# Nanobody design against a Rathayibacter single-stranded DNA-binding protein

Target, the single-stranded DNA-binding protein from Rathayibacter: MLLTMMTGWVVGAPEPLDPRTDAGRVVFSCLIEQPDGADAVVYAICGGHAAITTLATVRVGDLVSVSGTARLLSAPGSGDRAWVTVEIEAAETTVLVSRPVAVA

Starting nanobody, numbered sequentially along the chain: QVQLVESGGGLVQAGGSLRLSCAASGFISYIYLMAWYRQAPGKEREWVAAILSNSDYTKYADSVKGRFTISRDNAKNTVYLQMNSLKPEDTAVYYCYVLSDDAYWGQGTQVTVSA

A model of the two together, with the target as the first chain:
Amino acid sequence: MLLTMMTGWVVGAPEPLDPRTDAGRVVFSCLIEQPDGADAVVYAICGGHAAITTLATVRVGDLVSVSGTARLLSAPGSGDRAWVTVEIEAAETTVLVSRPVAVA
Amino acid sequence: QVQLVESGGGLVQAGGSLRLSCAASGFISYIYLMAWYRQAPGKEREWVAAILSNSDYTKYADSVKGRFTISRDNAKNTVYLQMNSLKPEDTAVYYCYVLSDDAYWGQGTQVTVSA
Repeated sequence: MLLTMMTGWVVGAPEPLDPRTDAGRVVFSCLIEQPDGADAVVYAICGGHAAITTLATVRVGDLVSVSGTARLLSAPGSGDRAWVTVEIEAAETTVLVSRPVAVA
Repeated sequence: QVQLVESGGGLVQAGGSLRLSCAASGFISYIYLMAWYRQAPGKEREWVAAILSNSDYTKYADSVKGRFTISRDNAKNTVYLQMNSLKPEDTAVYYCYVLSDDAYWGQGTQVTVSA
């Protein structure tokens, strides 16, 4: 079991993980920028009250802290450092910086 | 049953354009991302471009930046690769890739760029 806490920018808005079940789990995605330009993508999966809070408060462009159990899914591309895809399950999420509502 | 069907390959002159499509069906688990890979004869399969399923975030290999554009149509469960300013070194079999509960690969579509 790999327990982790990561900080990243929300790039994919919260949505139901599996609309076929009434499990109430929610998934969103965030980007962790790396110093060498190789980004990591995190998919955070939230259930219970965390899912309700996440749907209510997490928006694209927010800076968030995500904690939970991590699993590496894949490394994109051979010979090119594109990014690492990580799943964080049973995620607890805290909005650190809310992006102001703005007209694009 | 999971299926990935690529289309849009063919023969084109250098400087030309092609648009690849990949229709995905049969996925019951959440799809995290879709991507394109390519393999030239005698070379290793290499990553070309990727797009997240729930965002417009995209990433490209350095060799194709500015020339290729990945996009998706979630209503059709389809990913596209617009390839502009094609070069002979882009000649390869192009494979659709989907990351979900597992990694899934298409059968590939041939792109040939003549000098």

All structures and binding changes here are computed predictions, untested by experiment.

1. The first mutant combines Y30->F in the nanobody's CDR1 with N54->Y in CDR2. Y30 hydrogen-bonds to target E15 and packs against L17, V27 and Y43, while N54 rests on target G12 and hydrogen-bonds to S29. The pair is predicted to impair binding severely. No reliable pose emerges, so we can only suspect the missing hydroxyl at 30, the added bulk at 54, or both.

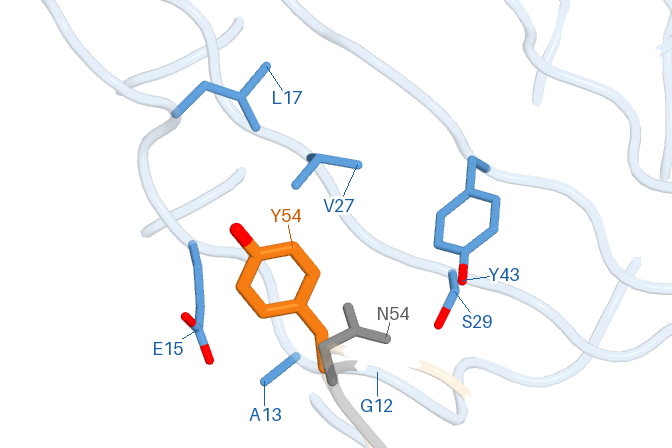
N54->Y near target G12, E15 and S29, with the old side chain gray, the new one orange and target residues blue. The close-ups each come from a single predicted structure, whose polar contacts are dashed; some don't hold up in repeat predictions, and the text doesn't count them.

2. Again from the starting design, S53->D changes a serine that grazes target Y43, and N54->S shortens the side chain bonded to target S29. Predicted binding is greatly impaired, and the complex cannot be modelled with confidence. Serine may be too short to stand in for asparagine, or the aspartate may be unwelcome near target E15.

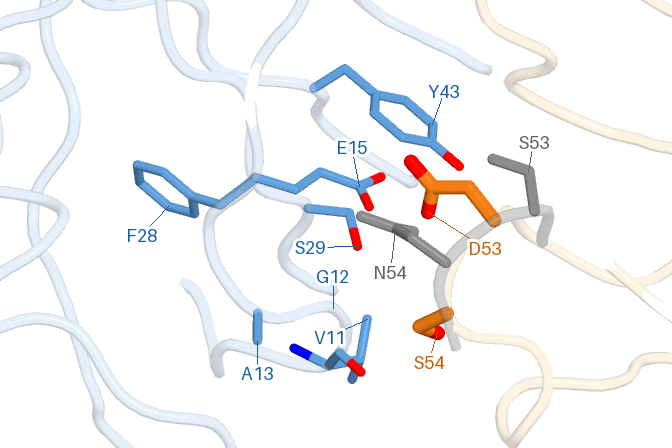
N54->S and S53->D, laid onto the earlier pose, near target E15, S29 and Y43.

3. L33->F in CDR1 and L52->F in CDR2 replace leucines that both lie against target W83, with L52 also touching V41. This is predicted to impair binding. F33 adds target A75, but F52 trades W83 for Y43, and nanobody A50 loses W83 too. The rings probably take up enough room to shift the fit around that tryptophan.

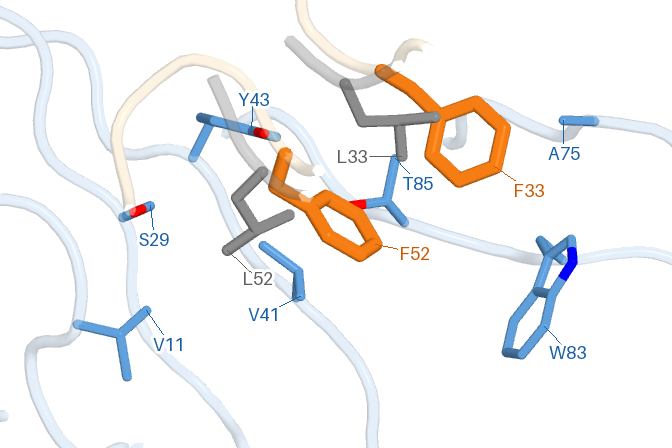
L52->F and L33->F among target V41, Y43, A75 and W83.

4. L33->E puts a carboxylate where leucine packs on target W83, and A103->S changes a CDR3 residue with no lasting target contact. The prediction is improved binding, and this mutant becomes the running best. E33 still packs on W83 and now hydrogen-bonds to it and to target T85, while S103 brushes target S74. Glutamate plausibly suits this spot because its methylenes keep the packing while its tip finds polar partners, though the serine may share the credit.

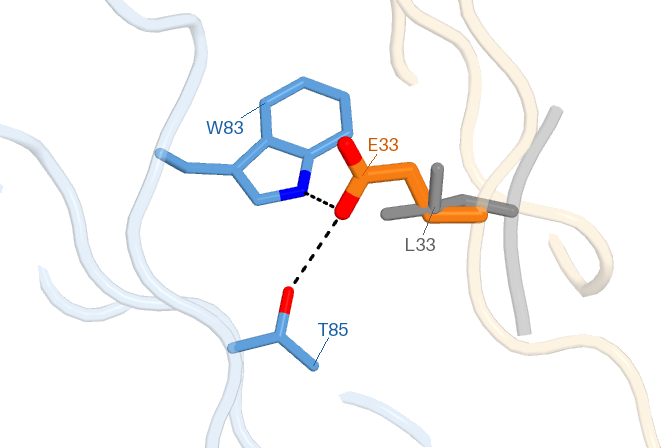
L33->E beside target W83 and T85.

5. L52->G removes a side chain lying against target V41, Y43 and W83. With it comes K59->R, at a CDR2 lysine that forms a salt bridge with target D39, bonds to the A82 backbone and packs on W83. Together they are predicted to impair binding. G52 only skims Y43, R59 hardly reaches D39 or W83, and nanobody E33 loses its hydrogen bond to W83. Glycine likely leaves a hollow, and arginine keeps the charge without reproducing the lysine's contacts.

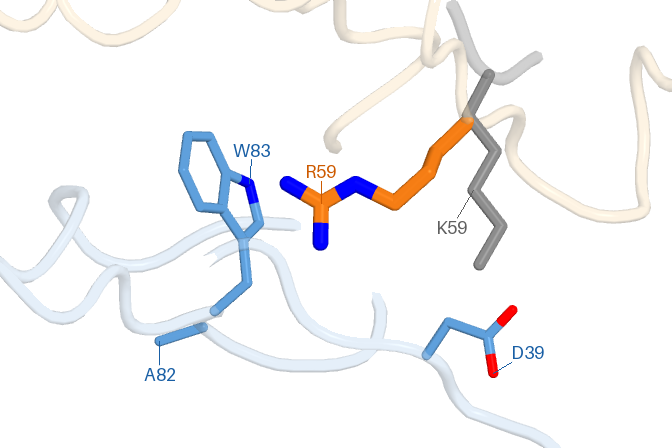
K59->R near target D39, A82 and W83.

6. Y32->L and E33->T alter neighbors in CDR1. Y32 packs on target Y43, L73 and E87 and hydrogen-bonds to E87 and, through backbone, to Y43; E33 bonds to target W83 and T85. A large impairment of binding is predicted, with no trustworthy pose. Leucine cannot supply a side-chain hydrogen bond and threonine has less reach than glutamate, so either could be responsible.

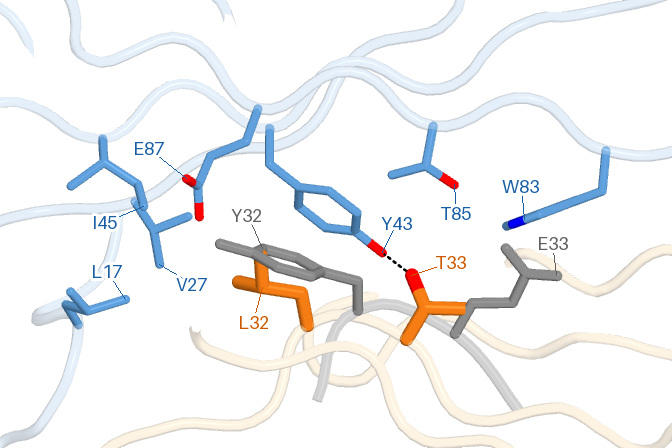
Y32->L and E33->T near target Y43, W83, T85 and E87.

7. This mutant reworks CDR2 with S53->A, D56->G and Y57->I. S53 grazes target Y43, D56 has no steady partner, and Y57 packs on target L31 and W83 and hydrogen-bonds to D39. The combination is predicted to improve binding and becomes the running best. A53 makes a backbone hydrogen bond to Y43, I57 packs on target V11, and nanobody N54 gains target F28, although E33 lets go of T85. G56 has no steady contact either, but its flexibility may help the loop settle against the target's strands. The individual contributions cannot be separated.

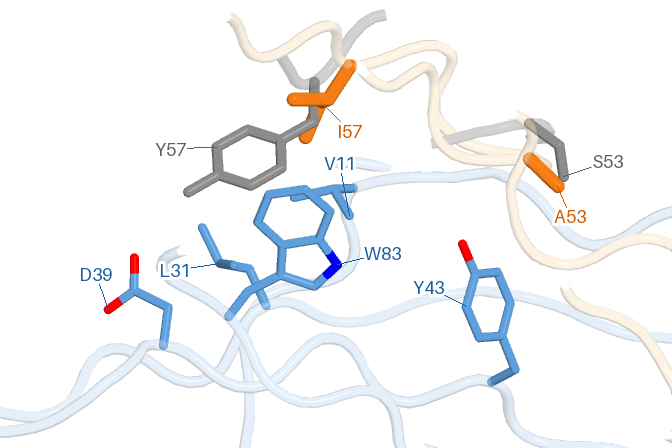
Y57->I and S53->A with target V11, L31, D39, Y43 and W83.

8. A53->R and N54->D in CDR2 accompany Y97->F in CDR3. A53 has its backbone bond to target Y43, N54 now hydrogen-bonds to target A13, E15 and S29, and Y97 packs on target A75 and P76. The mutant is predicted to impair binding sharply. R53 forms a salt bridge with E15 but loses the Y43 bond, and F97 retains only A75. D54 holds on to S29 yet brings its negative charge close to E15. Losing the amide's ability to donate hydrogen bonds is a likely cost, consistent with the earlier replacements of N54, though none was made alone.

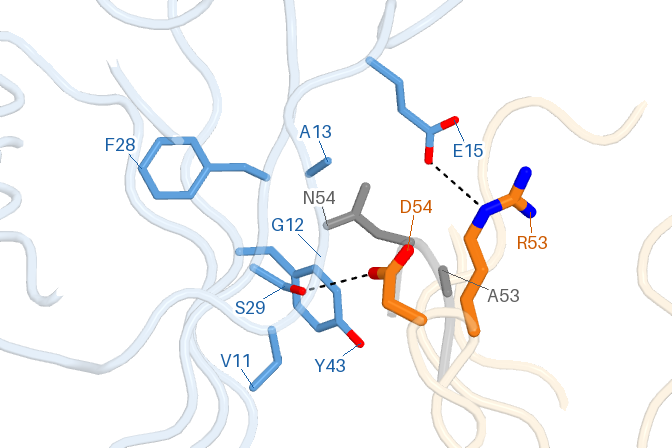
N54->D and A53->R near target A13, E15, S29 and Y43.

9. L52->M, I57->W and K59->M all fall in CDR2. L52 packs on target V41 and W83, I57 on V11, and K59, in this model, only on W83. Predicted binding is essentially unchanged, and the running best stands. Both methionines contact W83, M52 gives up V41, and W57 covers V11 and L31. These positions seem to accept other greasy side chains, unless gains and losses are cancelling.

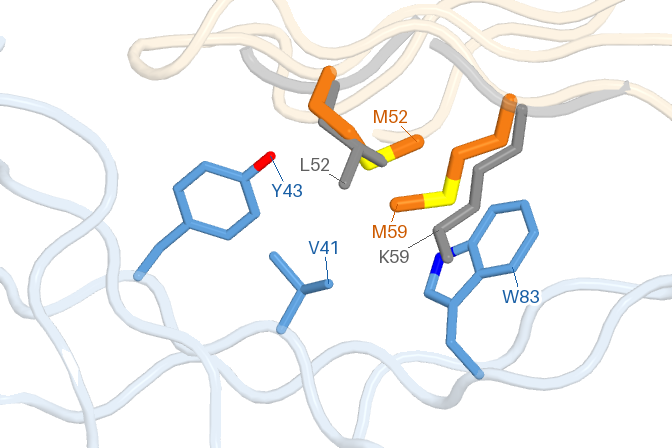
L52->M and K59->M near target V41, Y43 and W83.

10. L52->P changes the leucine on target V41 and W83, and L99->V shortens a CDR3 leucine on target L73 and T85. Here the model predicts greatly impaired binding. P52 keeps only W83 and V99 only L73. Nanobody N54 loses target F28 and its bond to the S29 backbone, and E33 loses a salt bridge it has been making with target R81. Since methionine also gives up V41 without evident harm, proline's constraint on the loop, or valine's short reach, is a likelier cause.

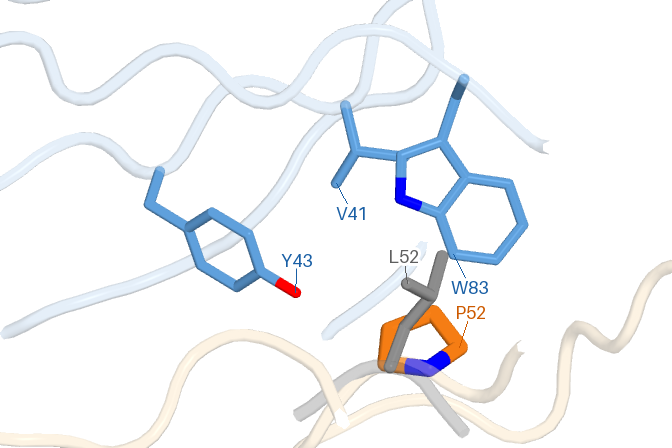
L52->P near target V41, Y43 and W83.

11. F27->E replaces a CDR1 ring that packs on target R20, and D101->S a CDR3 aspartate in glancing contact with target R71. These replacements are predicted to improve binding, giving a new running best. E27 has no steady target contact and S101 still just brushes R71, so the contacts offer no explanation for the gain.

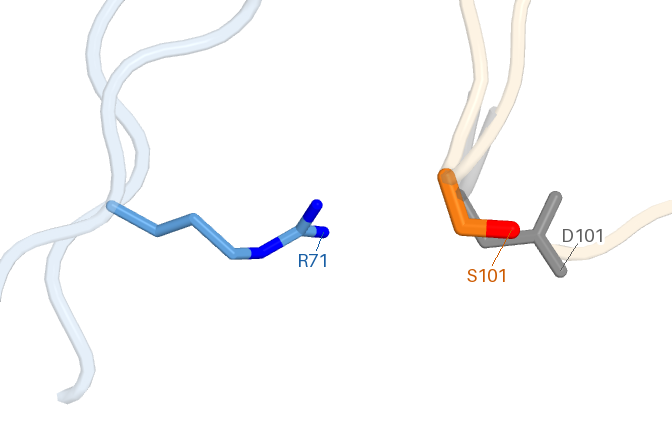
D101->S beside target R71.

12. Y32->H puts a smaller ring in place of the tyrosine engaging target Y43, L73 and E87, while K59->R changes the lysine on target W83. Binding is predicted to be severely impaired, and no dependable pose is found. Histidine may be too short to fill the site and reach E87, but R59 also appears in mutant 5 and could contribute.

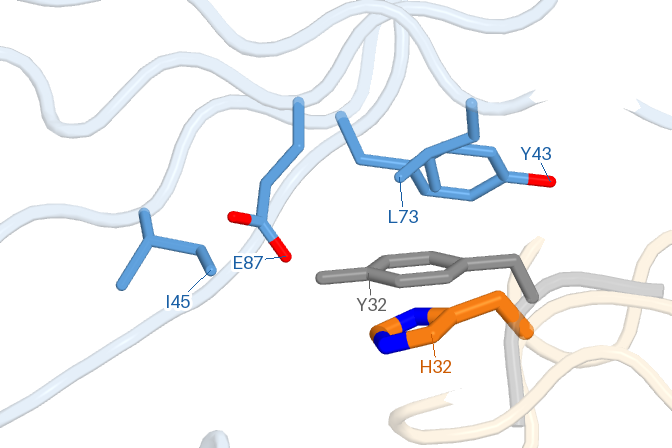
Y32->H, laid onto the earlier pose, with target Y43, I45, L73 and E87.

13. L52->N makes the residue against target V41 and W83 polar, and L99->I moves the branch point of the one against target L73 and T85. The result is a large predicted impairment of binding. N52 hydrogen-bonds to target Y43 and leaves V41, while nanobody A53 loses its own bond to Y43. I99, like valine before it, misses T85. An amide is probably a poor trade in this greasy patch, and beta-branching may not suit position 99.

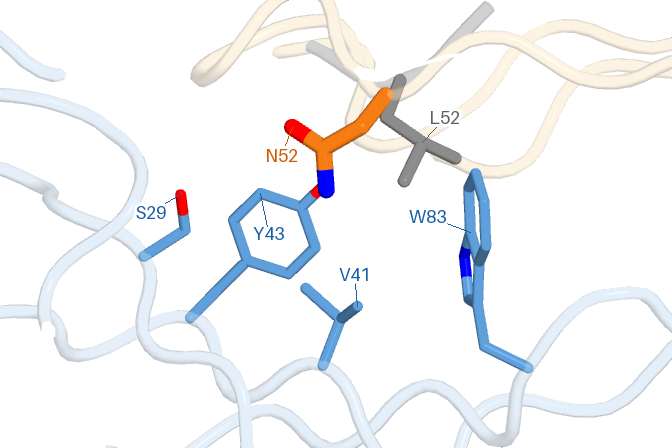
N52 from L52->N among target S29, V41, Y43 and W83.

14. S55->E lengthens a CDR2 residue resting on target V11. Y97->L removes a ring that packs on target A75 and P76 and here hydrogen-bonds to the S74 backbone. This mutant is predicted to impair binding. E55 adds target G12 and a hydrogen bond to S29, but L97 scarcely reaches A75, and nanobody framework Y37 loses P76. The weakened hold on this target loop probably outweighs the new contacts.

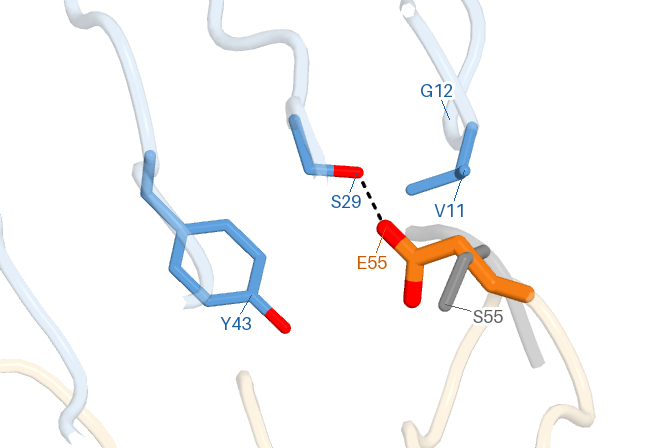
S55->E near target V11, G12 and S29.

15. Y32->R and L52->D introduce charges where tyrosine engages target Y43, L73 and E87 and leucine packs on target V41 and W83. The model predicts that they impair binding greatly. R32 keeps Y43 and forms a salt bridge with E87 but loses L73, while D52 bonds to Y43 and leaves V41. The new polar contacts apparently do not repay the lost packing and the cost of stripping water from charged groups.

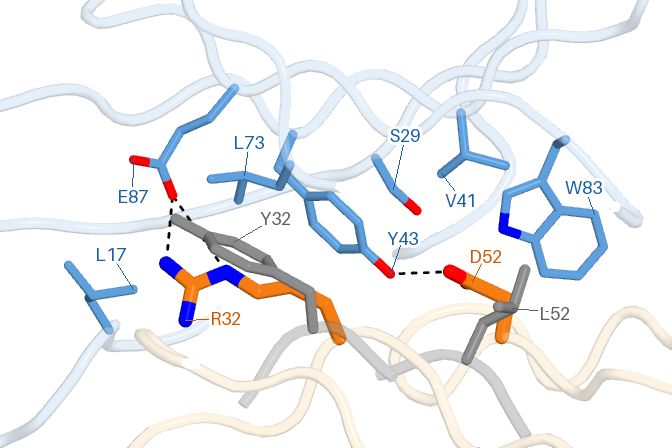
Y32->R and L52->D with target V41, Y43, L73, W83 and E87.

16. E33->L restores the original leucine in place of the glutamate paired with target R81, and S103->G removes a serine now hydrogen-bonded to the backbone of target S74. Predicted binding is heavily impaired. L33 packs on target W83, G103 has no steady contact, and nanobody framework residues W47 and A61 both lose target D80. Together with mutant 4, this suggests that the polar pair at 33 and 103 helps secure the target loop, without showing which matters more.

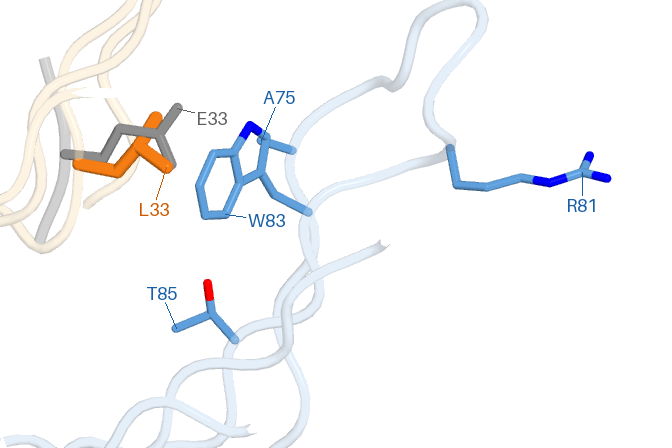
E33->L near target A75, R81, W83 and T85.

The overall best is mutant 11, carrying F27->E, L33->E, S53->A, D56->G, Y57->I, D101->S and A103->S. Its interface is modelled with confidence, and it is predicted to bind far better than the starting nanobody.

Final sequence: QVQLVESGGGLVQAGGSLRLSCAASGEISYIYEMAWYRQAPGKEREWVAAILANSGITKYADSVKGRFTISRDNAKNTVYLQMNSLKPEDTAVYYCYVLSSDSYWGQGTQVTVSA

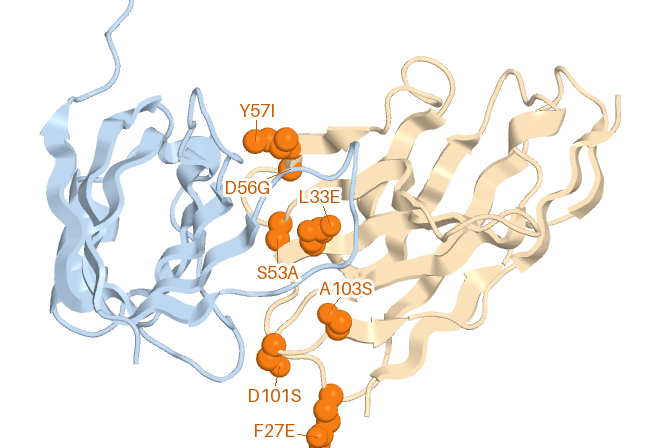
The final complex, with the target pale blue, the nanobody pale orange and side chains that differ from the start as orange spheres.

The predictions favor a nanobody that covers the target's strands while holding its loop from L73 to W83. On the strands, they favor tyrosines at nanobody 30 and 32, combining ring packing with hydrogen bonds to target E15 and E87, and asparagine at 54 for target A13, E15 and S29. Position 52 prefers leucine or methionine against target W83, 99 prefers leucine against target L73 and T85, and 57 accepts isoleucine or tryptophan on target V11. Alanine at 53 and glycine at 56 go with the better CDR2 fit.

Against the loop, the favored nanobody residues are glutamate at 33 for target R81, serine at 103 for the S74 backbone, and tyrosine at 97 for A75 and P76, supported by framework Y37, W47 and W105. The predictions argue against replacing Y32 or N54, putting glycine, proline, phenylalanine or a polar group at 52, beta-branching at 99, and trading packing for a new salt bridge. Every mutant carries more than one replacement, so each of these preferences remains an inference.